# Redesigning a nanobody against a Burkholderia integron gene cassette protein

The target is an integron gene cassette protein from Burkholderia, possibly a single domain of it. The site is almost entirely helical and mixes many acidic side chains with some basic and hydrophobic ones.

Target sequence: MCRRAIGAVHREGAAMMHAHLLEMDASLSAPGFFDFLADLDCDRALDSRDAEPFDAQWMASFDEIDGDPGAVLDRPAVDALREKAFKLAFGASGHAGVAACVSDDIELIARSRLSGRTDGWPTSVLWNAYRSGRFPC

Starting nanobody sequence: QVQLVETGGGLVQPGGSLRLSCTASGFDFKDYPNTWYRQAPGKQRELVAVINRHTNRTNYTDSVRGRFTISRDNTKNMVYLQMNSLKPEDTAVYYCNVDKDDSWGQGTQVTVSS

Predicted complex (target, then binder):
């Protein structure tokens, strides 16, 4: 079956060991990475993300990545990373909507990096905001 | 006034299935992330599942991943929780919410017992 040919051998390929995903995982795993979410005005932050120009930039980045076959490599690793981010952000914020946004951002950043777009908007705005202790909005 | 009504609970044997429904008045579910919570006797209310507003991506607490599925029907303004492979530890009152204000419905009781 196709599932077995994909799972055991090819899953251990370069995408599982990709330095950008390992770097992101290490950052997310650092103690207190999402501590800044504890003081967030969650409703205001979510409203700001729905406003222009943030909303349009996010969707444009998503559409660009969604059309790139390289961005689907190692989906289990990307899914694991977004799940970790959701749990940590929910633990820090107590807000499912904020945690949902964080998980979507982490997936977009990861897929952007896997496709070779390390200098684009997901890194320059989203990842840099998180690394600086700020919620992107 | 915002009101949330949960339905679909009941008594079911371990391994069984239930489908919970949530209806709302005073707002549209499509304008918010939609969340299911549960509360067992003597425990704090805990997150079960969320569906994102824009992407429809979902997230689940570990204990239900692979067994429960959250979904939304914007044409009916309804949110659902499909619960499969139910276990006794899933016994709780289940609530839907949008995490915007502190407004809660009465919830719907799910009891998993032989």
């Amino acid at each position: 079956m196709c599932r077995r040919a994909i799972g055991a051998v090819h899953r251990e390929g370069a995408a599982m060991m990709h330095a950008h995903l390992l770097e992101m995982d290490a950052s997310l795993s650092a103690p207190g990475f999402f501590d800044f979410l504890a003081d967030l005005d969650c409703d205001r932050a979510l409203d700001s993300r729905d406003a222009e120009p943030f909303d349009a930039q996010w969707m444009a980045s998503f559409d660009e990545i969604d059309g790139d076959p390289g961005a689907v490599l190692d989906r289990p690793a990307v899914d694991a990373l977004r799940e970790k981010a959701f749990k940590l952000a929910f633990g820090a914020s107590g807000h499912a909507g904020v945690a949902a946004c964080v998980s979507d951002d982490i997936e977009l950043i990861a897929r952007s990096r896997l496709s070779g777009r390390t200098d684009g908007w997901p890194t320059s705005v989203l990842w840099n905001a998180y690394r600086s202790g700020r919620f992107p909005c | 006034q915002v009101q949330l009504v949960e339905t679909g609970g009941g008594l079911v044997q371990p391994g069984g299935s239930l489908r919970l429904s949530c209806t709302a008045s005073g707002f549209d579910f499509k304008d918010y992330p939609n969340t299911w919570y549960r509360q067992a006797p003597g425990k704090q209310r805990e997150l079960v599942a969320v569906i994102n507003r824009h992407t429809n991506r979902t997230n689940y607490t570990d204990s239900v991943r692979g067994r429960f599925t959250i979904s939304r029907d914007n044409t009916k303004n309804m949110v659902y929780l499909q619960m499969n492979s139910l276990k006794p530890e899933d016994t709780a009152v289940y609530y839907c919410n949008v995490d915007k204000d502190d407004s809660w419905g009465q919830g719907t009781q799910v009891t998993v017992s032989s």

Both the structures and the binding outcomes here are computed, not measured. Residues are numbered sequentially along each chain, rather than by an antibody scheme.

The 114-residue binder initially meets the target through all three CDR loops and framework residues L47, D62 and R65. Each trial makes one or more substitutions in the template, meaning the best design so far.

## Trial 1: N59D

Binder N59, in CDR2, rests against target F86 and hydrogen-bonds to S103. The N59D variant is predicted to bind about as well as the template, which stays unchanged. Aspartate keeps both contacts and adds a salt bridge to target R82, whose benefit may be offset by the cost of stripping water from the charges.

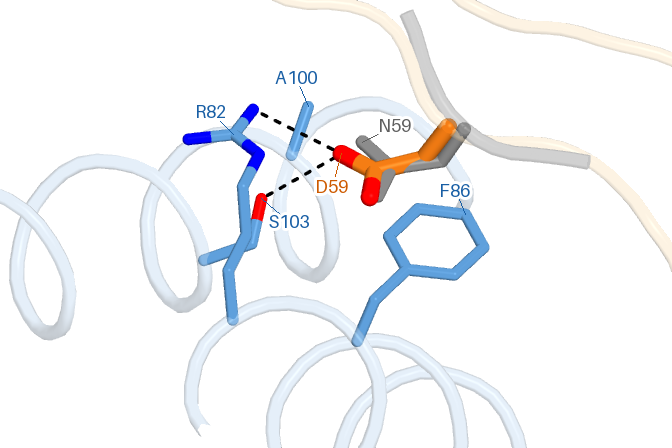
N59D near target R82, F86 and S103, with the old side chain gray, the new one orange and target residues blue. These views use one predicted model apiece and draw its polar contacts as dashes; the discussion ignores those that don't recur across predictions.

## Trial 2: R53N, R57Y, D99M and K100P

In CDR2, R53 and R57 form salt bridges with target D50 and E107, respectively. In CDR3, D99 hydrogen-bonds to target H95 and A96, while K100 grazes D43 and D47. Under these substitutions, predicted affinity moves sharply downward, and the set is dropped. No reliable pose emerges. Removing three positive charges facing an acidic surface may contribute.

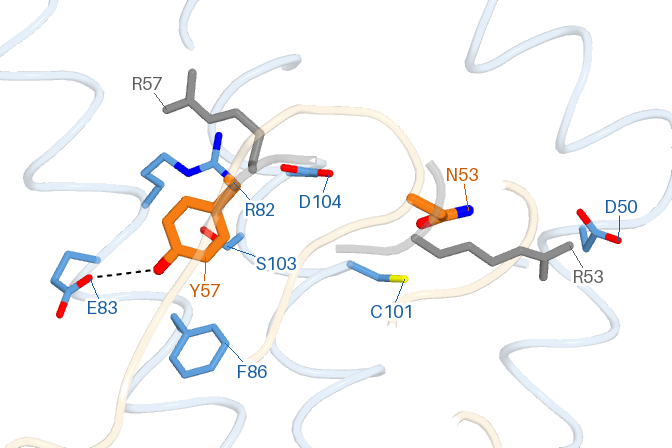
R57Y and R53N, with target residues including D50, R82 and D104.

## Trial 3: R53K

Binder R53 pairs with target D50. R53K likely makes the nanobody a tighter binder, according to the prediction, and is carried forward. Lysine keeps the same salt bridge, so the contacts alone do not explain the gain.

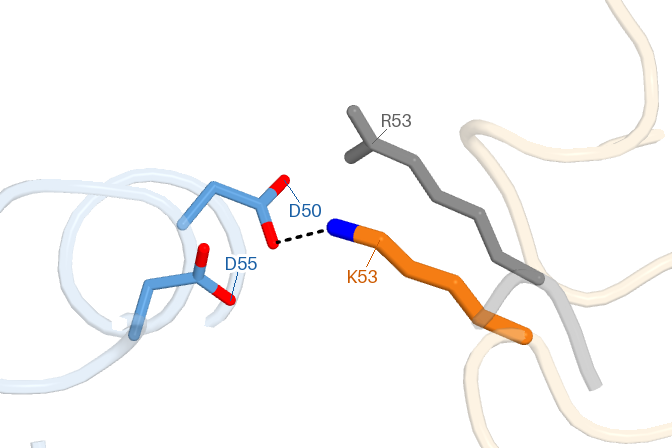
R53K beside target D50 and D55.

## Trial 4: H54I

H54 in CDR2 lies against target W58 and M59. As a result of H54I, predicted affinity is gained, and the variant becomes the template. Isoleucine touches only M59. Elsewhere, binder P33 reaches target A100, and binder R65 stops packing against E83. A nonpolar side chain may suit the methionine, or the loop may simply settle better.

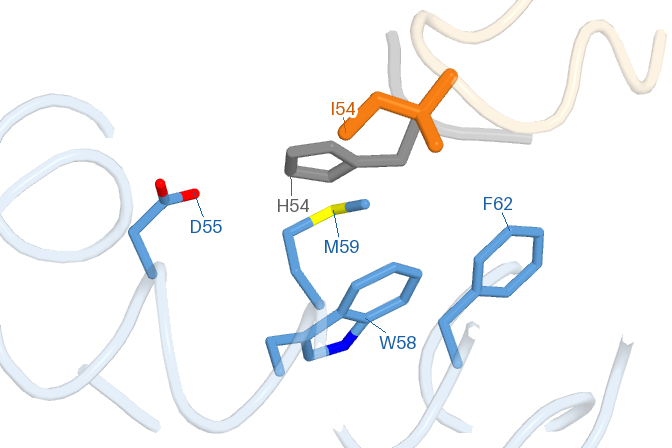
H54I among target D55, W58, M59 and F62.

## Trial 5: T55V

T55 in CDR2 touches target F62 and D104, hydrogen-bonding to the latter. The T55V variant is predicted to be a much weaker binder than the template and is discarded. Valine, with a methyl in place of the hydroxyl, keeps F62 but loses D104 entirely. That loss probably outweighs new packing of binder T35 against target A96 and binder I54 against W58.

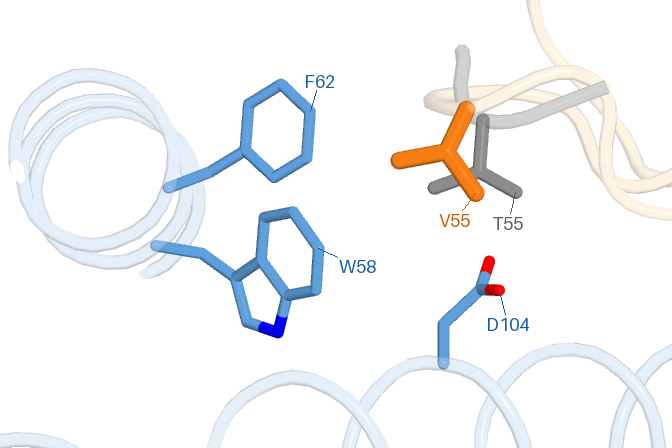
T55V with target W58, F62 and D104.

## Trial 6: K100R

In this template, CDR3 residue K100 forms a salt bridge with target D47. Under K100R, computed affinity hardly moves, so lysine stays. Arginine bridges to both D47 and D50 and leans on target L46, a reminder that added contacts need not improve a design.

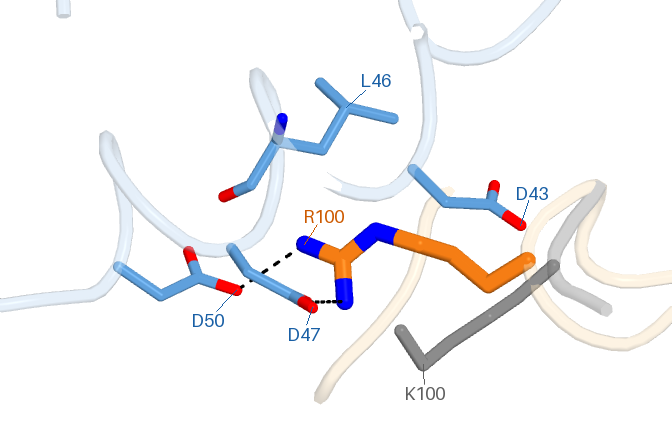
K100R near target D43, L46, D47 and D50.

## Trial 7: T35G, V50T, K53E and K100R

T35 in CDR1 brushes target A96, V50 in CDR2 touches F86, and binder K53 and K100 pair with target D50 and D47. Together the substitutions are predicted to make a far looser binder, and none is kept. The variant has no dependable pose. K53E is a plausible cause, since it turns attraction to target D50 into repulsion, but it is not tested alone.

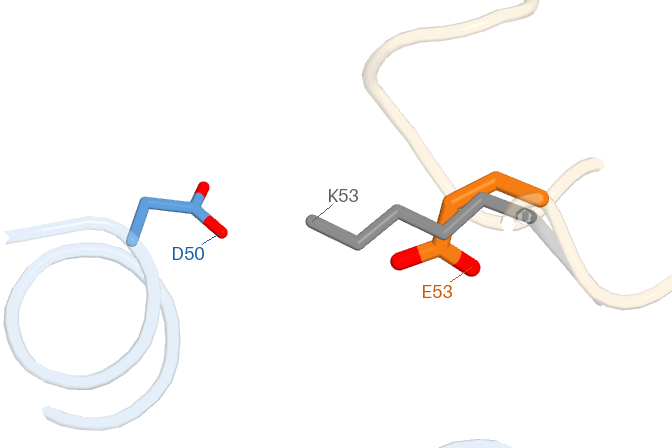
K53E beside target D50, with the variant overlaid on the template's pose.

## Trial 8: I54R

Binder I54 sits against target M59. As a result of I54R, predicted affinity is lost, and the template stands. Arginine keeps M59 and adds salt bridges to target D50 and D55, while binder P33 loses its contact with A100. These largely attractive new contacts do not readily explain the decline.

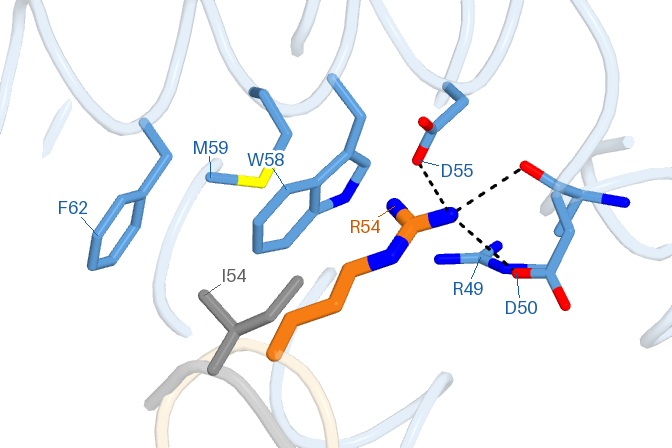
I54R among target R49, D50, D55 and M59.

## Trial 9: R57M

Binder R57 bridges to target D79 and E107 while lying against the like-charged R82. The R57M variant is modelled as a much weaker binder and is set aside. Methionine still touches R82 but cannot form either salt bridge, suggesting that those attractions outweigh the repulsion between the arginines.

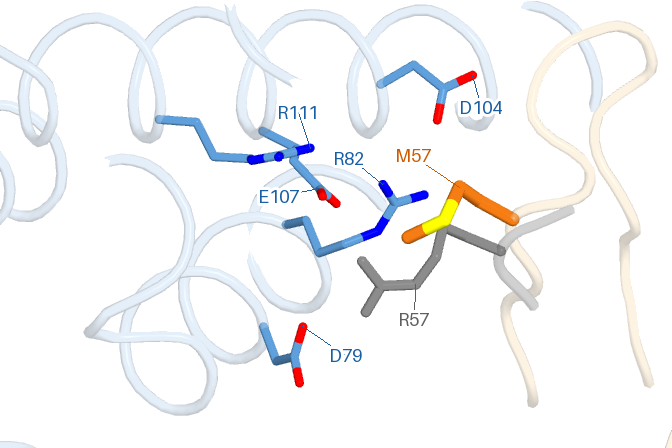
R57M with target D79, R82 and E107.

## Trial 10: N52K

N52 in CDR2 nestles against target A100 and D104, hydrogen-bonding to the A100 backbone, S103 and D104. Under N52K, predicted affinity moves steeply downward, so asparagine stays. The binder can no longer be placed with confidence. Although its charge complements D104, lysine is probably too long for this space.

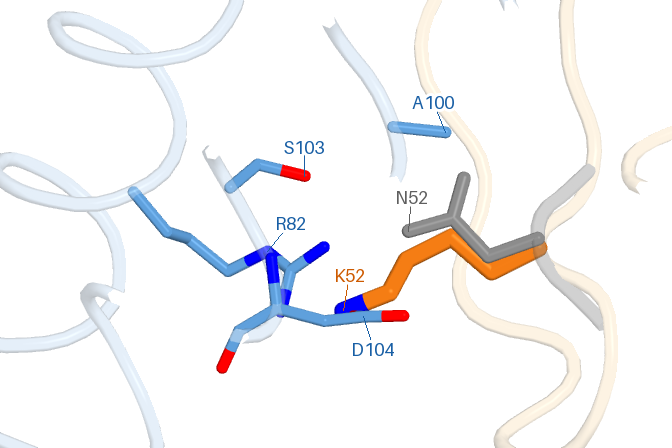
N52K overlaid on the template's pose, near target A100, S103 and D104.

## Trial 11: V50D

Binder V50 rests on the ring of target F86. V50D is expected to make a far looser binder and is not retained. The prediction settles on no clear pose. Burying a carboxylate against an aromatic face likely costs hydration without supplying a charged partner.

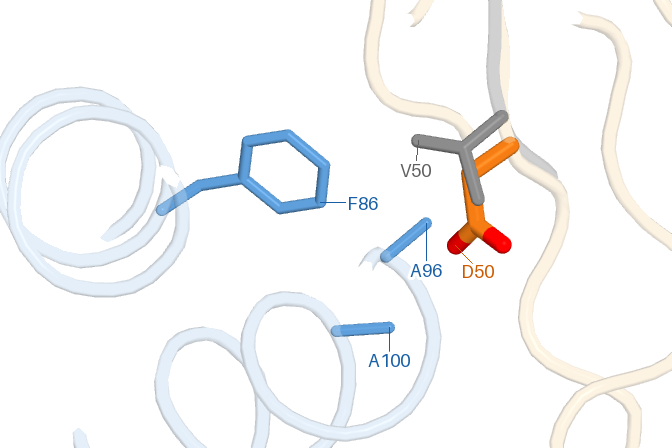
V50D with target F86, A96 and A100.

## Trial 12: N52L, I54L, N59W and D99N

Binder N52 hydrogen-bonds to target A100, S103 and D104, and D99 to H95 and A96. Binder I54 and N59 touch target M59 and F86, respectively. As a result of these substitutions, much predicted affinity is lost, and the template is unchanged. With no trustworthy pose, the cause is uncertain, though leucine cannot replace the side-chain hydrogen bonds of N52.

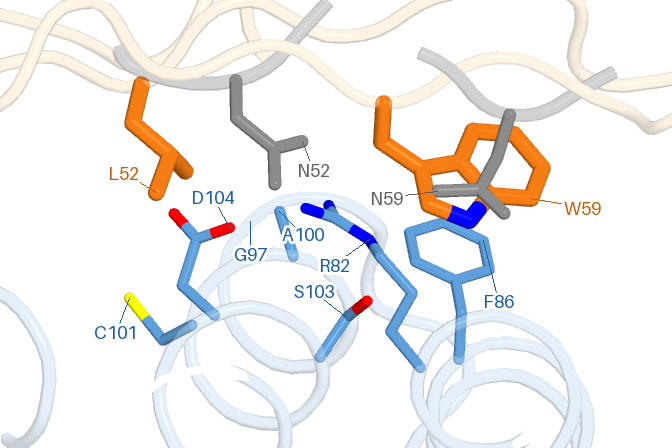
N52L and N59W near target F86, A100, S103 and D104.

## Trial 13: V50N, N52S, I54R and T55V

In CDR2, V50 touches target F86 and I54 touches M59. Binder N52 bonds to target A100, S103 and D104, while T55 contacts F62 and D104. The combined variant is predicted to be a stronger binder and becomes the template.

Binder N50 keeps the F86 contact, and S52 hydrogen-bonds to D104. R54 bridges to target D50 and D55, lies along W58 and M59, and bonds to the R49 backbone. V55 fits against target W58, F62 and D104, while binder R57 loses its bridge to D79. I54R and T55V are each unfavorable alone, so context matters: perhaps the smaller serine lets the loop seat them differently.

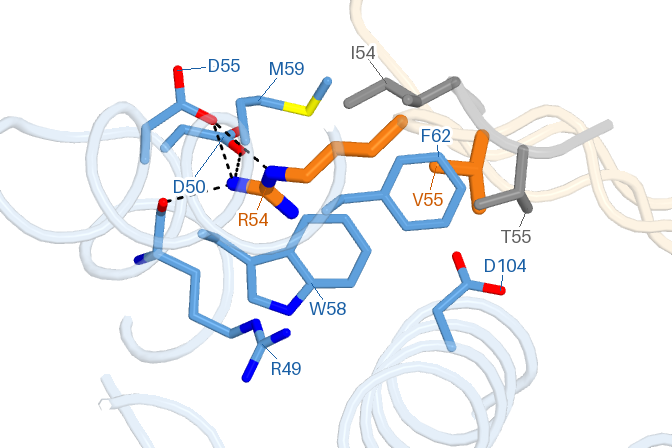
I54R and T55V among target D50, D55, W58, F62 and D104.

## Trial 14: P33Y, N50H, R54N and R57N

P33 in CDR1 touches target G97, and binder N50 touches F86. R54 bridges to target D50 and D55, and R57 to E107. Under these substitutions, computed affinity moves far downward, and all are dropped. The new rings add packing against target A100, and N57 hydrogen-bonds to D104 and E107, but this probably cannot repay the loss of both arginines' salt bridges.

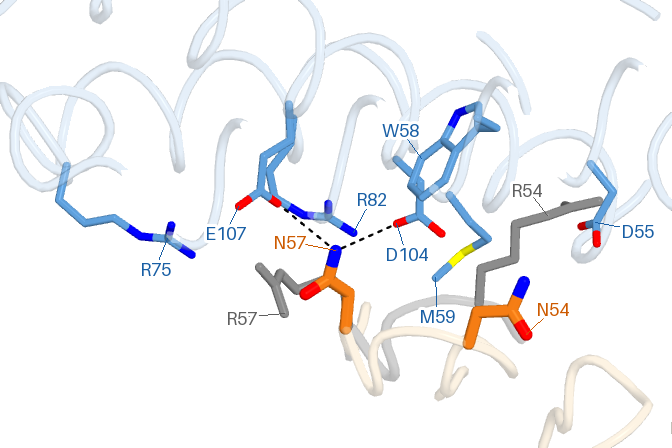
R57N and R54N with target D55, M59, R82, D104 and E107.

## Trial 15: P33D, N59F and K100R

Binder P33 and N59 touch target G97 and F86, respectively, and K100 pairs with D47. These substitutions are predicted to make a tighter binder and are carried forward.

D33 contacts target G97 and A100, and F59 spreads across target E83, F86 and K87. R100 bridges to target D43, D47 and D50 and touches L46. Broader aromatic packing and fuller charge pairing may both help, although K100R alone makes no clear difference on an earlier template.

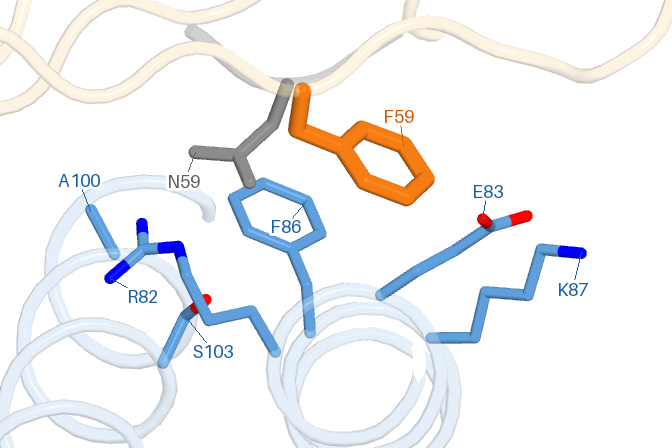
N59F beside target E83, F86 and K87.

## Trial 16: R54Y, F59Y, R100S and D101S

Between them, binder R54 and R100 engage target D43, D47, D50 and D55. F59 covers target E83, F86 and K87, and CDR3 residue D101 sits near the like-charged D43. As a result of these substitutions, a great deal of modelled affinity is lost, so the template stays.

Y59 preserves the packing, but Y54 only hydrogen-bonds to target D50, S100 scarcely reaches D43, and S101 makes no lasting contact. The missing salt bridges are the likeliest explanation.

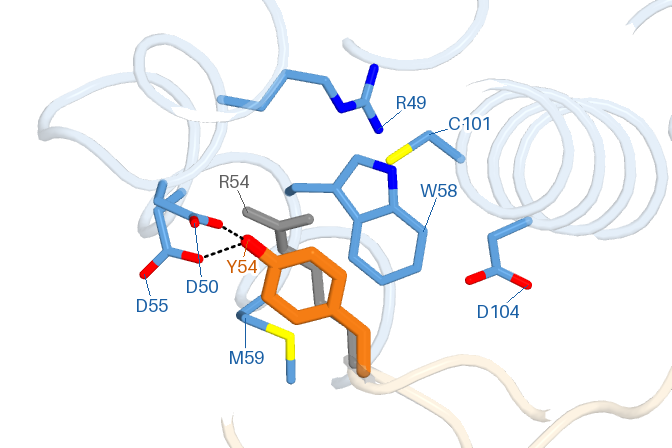
R54Y near target R49, D50, D55 and W58.

## Trial 17: N50I, F59I and D99Y

Binder N50 and F59 share target F86, with F59 also reaching E83 and K87, and the D99 backbone bonds to target H95. This variant is predicted to be a much weaker binder and is discarded.

Both isoleucines touch F86, and I50 adds A96, but I59 loses E83 and K87. Y99 lies against target L46, H95 and G97 without the hydrogen bond. Binder D33 and T35 lose G97 and A96, respectively, suggesting that the new packing displaces CDR1.

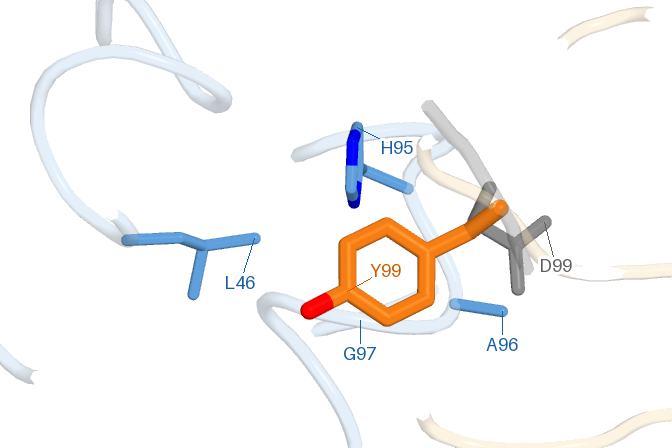
D99Y with target L46, H95, A96 and G97.

## Trial 18: N50K, K53N, R54N and V55F

Binder N50 touches target F86, K53 and R54 both pair with target D50, and R54 also with D55. V55 fits against target W58, F62 and D104. Under these substitutions, predicted affinity moves sharply downward, and the template is retained. No convincing pose is found. Lost salt bridges, a charge beside F86 and crowding by phenylalanine could each contribute.

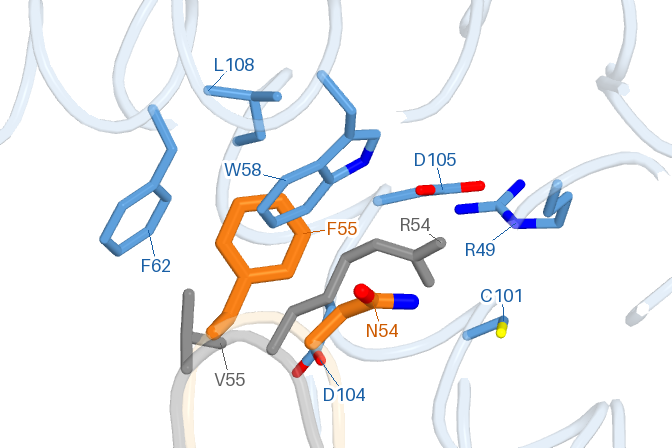
R54N and V55F overlaid on the template's pose, near target R49, W58, F62 and D104.

## The final design

The best design is the one from trial 15, predicted to bind far better than the start and to form a confidently modelled interface. Relative to the starting nanobody, it carries P33D, V50N, N52S, R53K, H54R, T55V, N59F and K100R.

Final sequence: QVQLVETGGGLVQPGGSLRLSCTASGFDFKDYDNTWYRQAPGKQRELVANISKRVNRTFYTDSVRGRFTISRDNTKNMVYLQMNSLKPEDTAVYYCNVDRDDSWGQGTQVTVSS

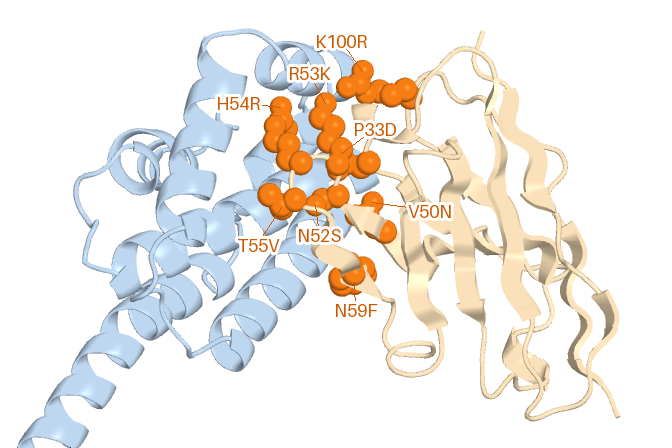
The whole final complex, with the target pale blue, the binder pale orange and side chains that differ from the start as orange spheres.

## What this target wants from a binder

The predictions favor an interface carried by CDR2, supported by CDR3, with positive charges facing the target's acids. Binder K53, R54 and R100 serve the patch of target D43, D47, D50 and D55, while R57 pairs with E107. Arginine at 54 or 100, however, accompanies a gain only alongside other substitutions.

Near target D104, the favored designs have a small hydrogen-bonding residue at binder position 52 and a compact, branched one at 55 that stays in contact with D104. Around target F86, they use uncharged side chains: leucine at 47, valine or asparagine at 50 and, in the best design, phenylalanine at 59. Binder D33, T35 and D99 cover the target stretch from H95 to A100.

The predictions argue against aspartate at 50, lysine at 52 and removing the charge at 57, and against sets of substitutions that strip away several salt bridges. They also favor judging neighboring positions together, since substitutions that are unfavorable alone can belong to a better combination.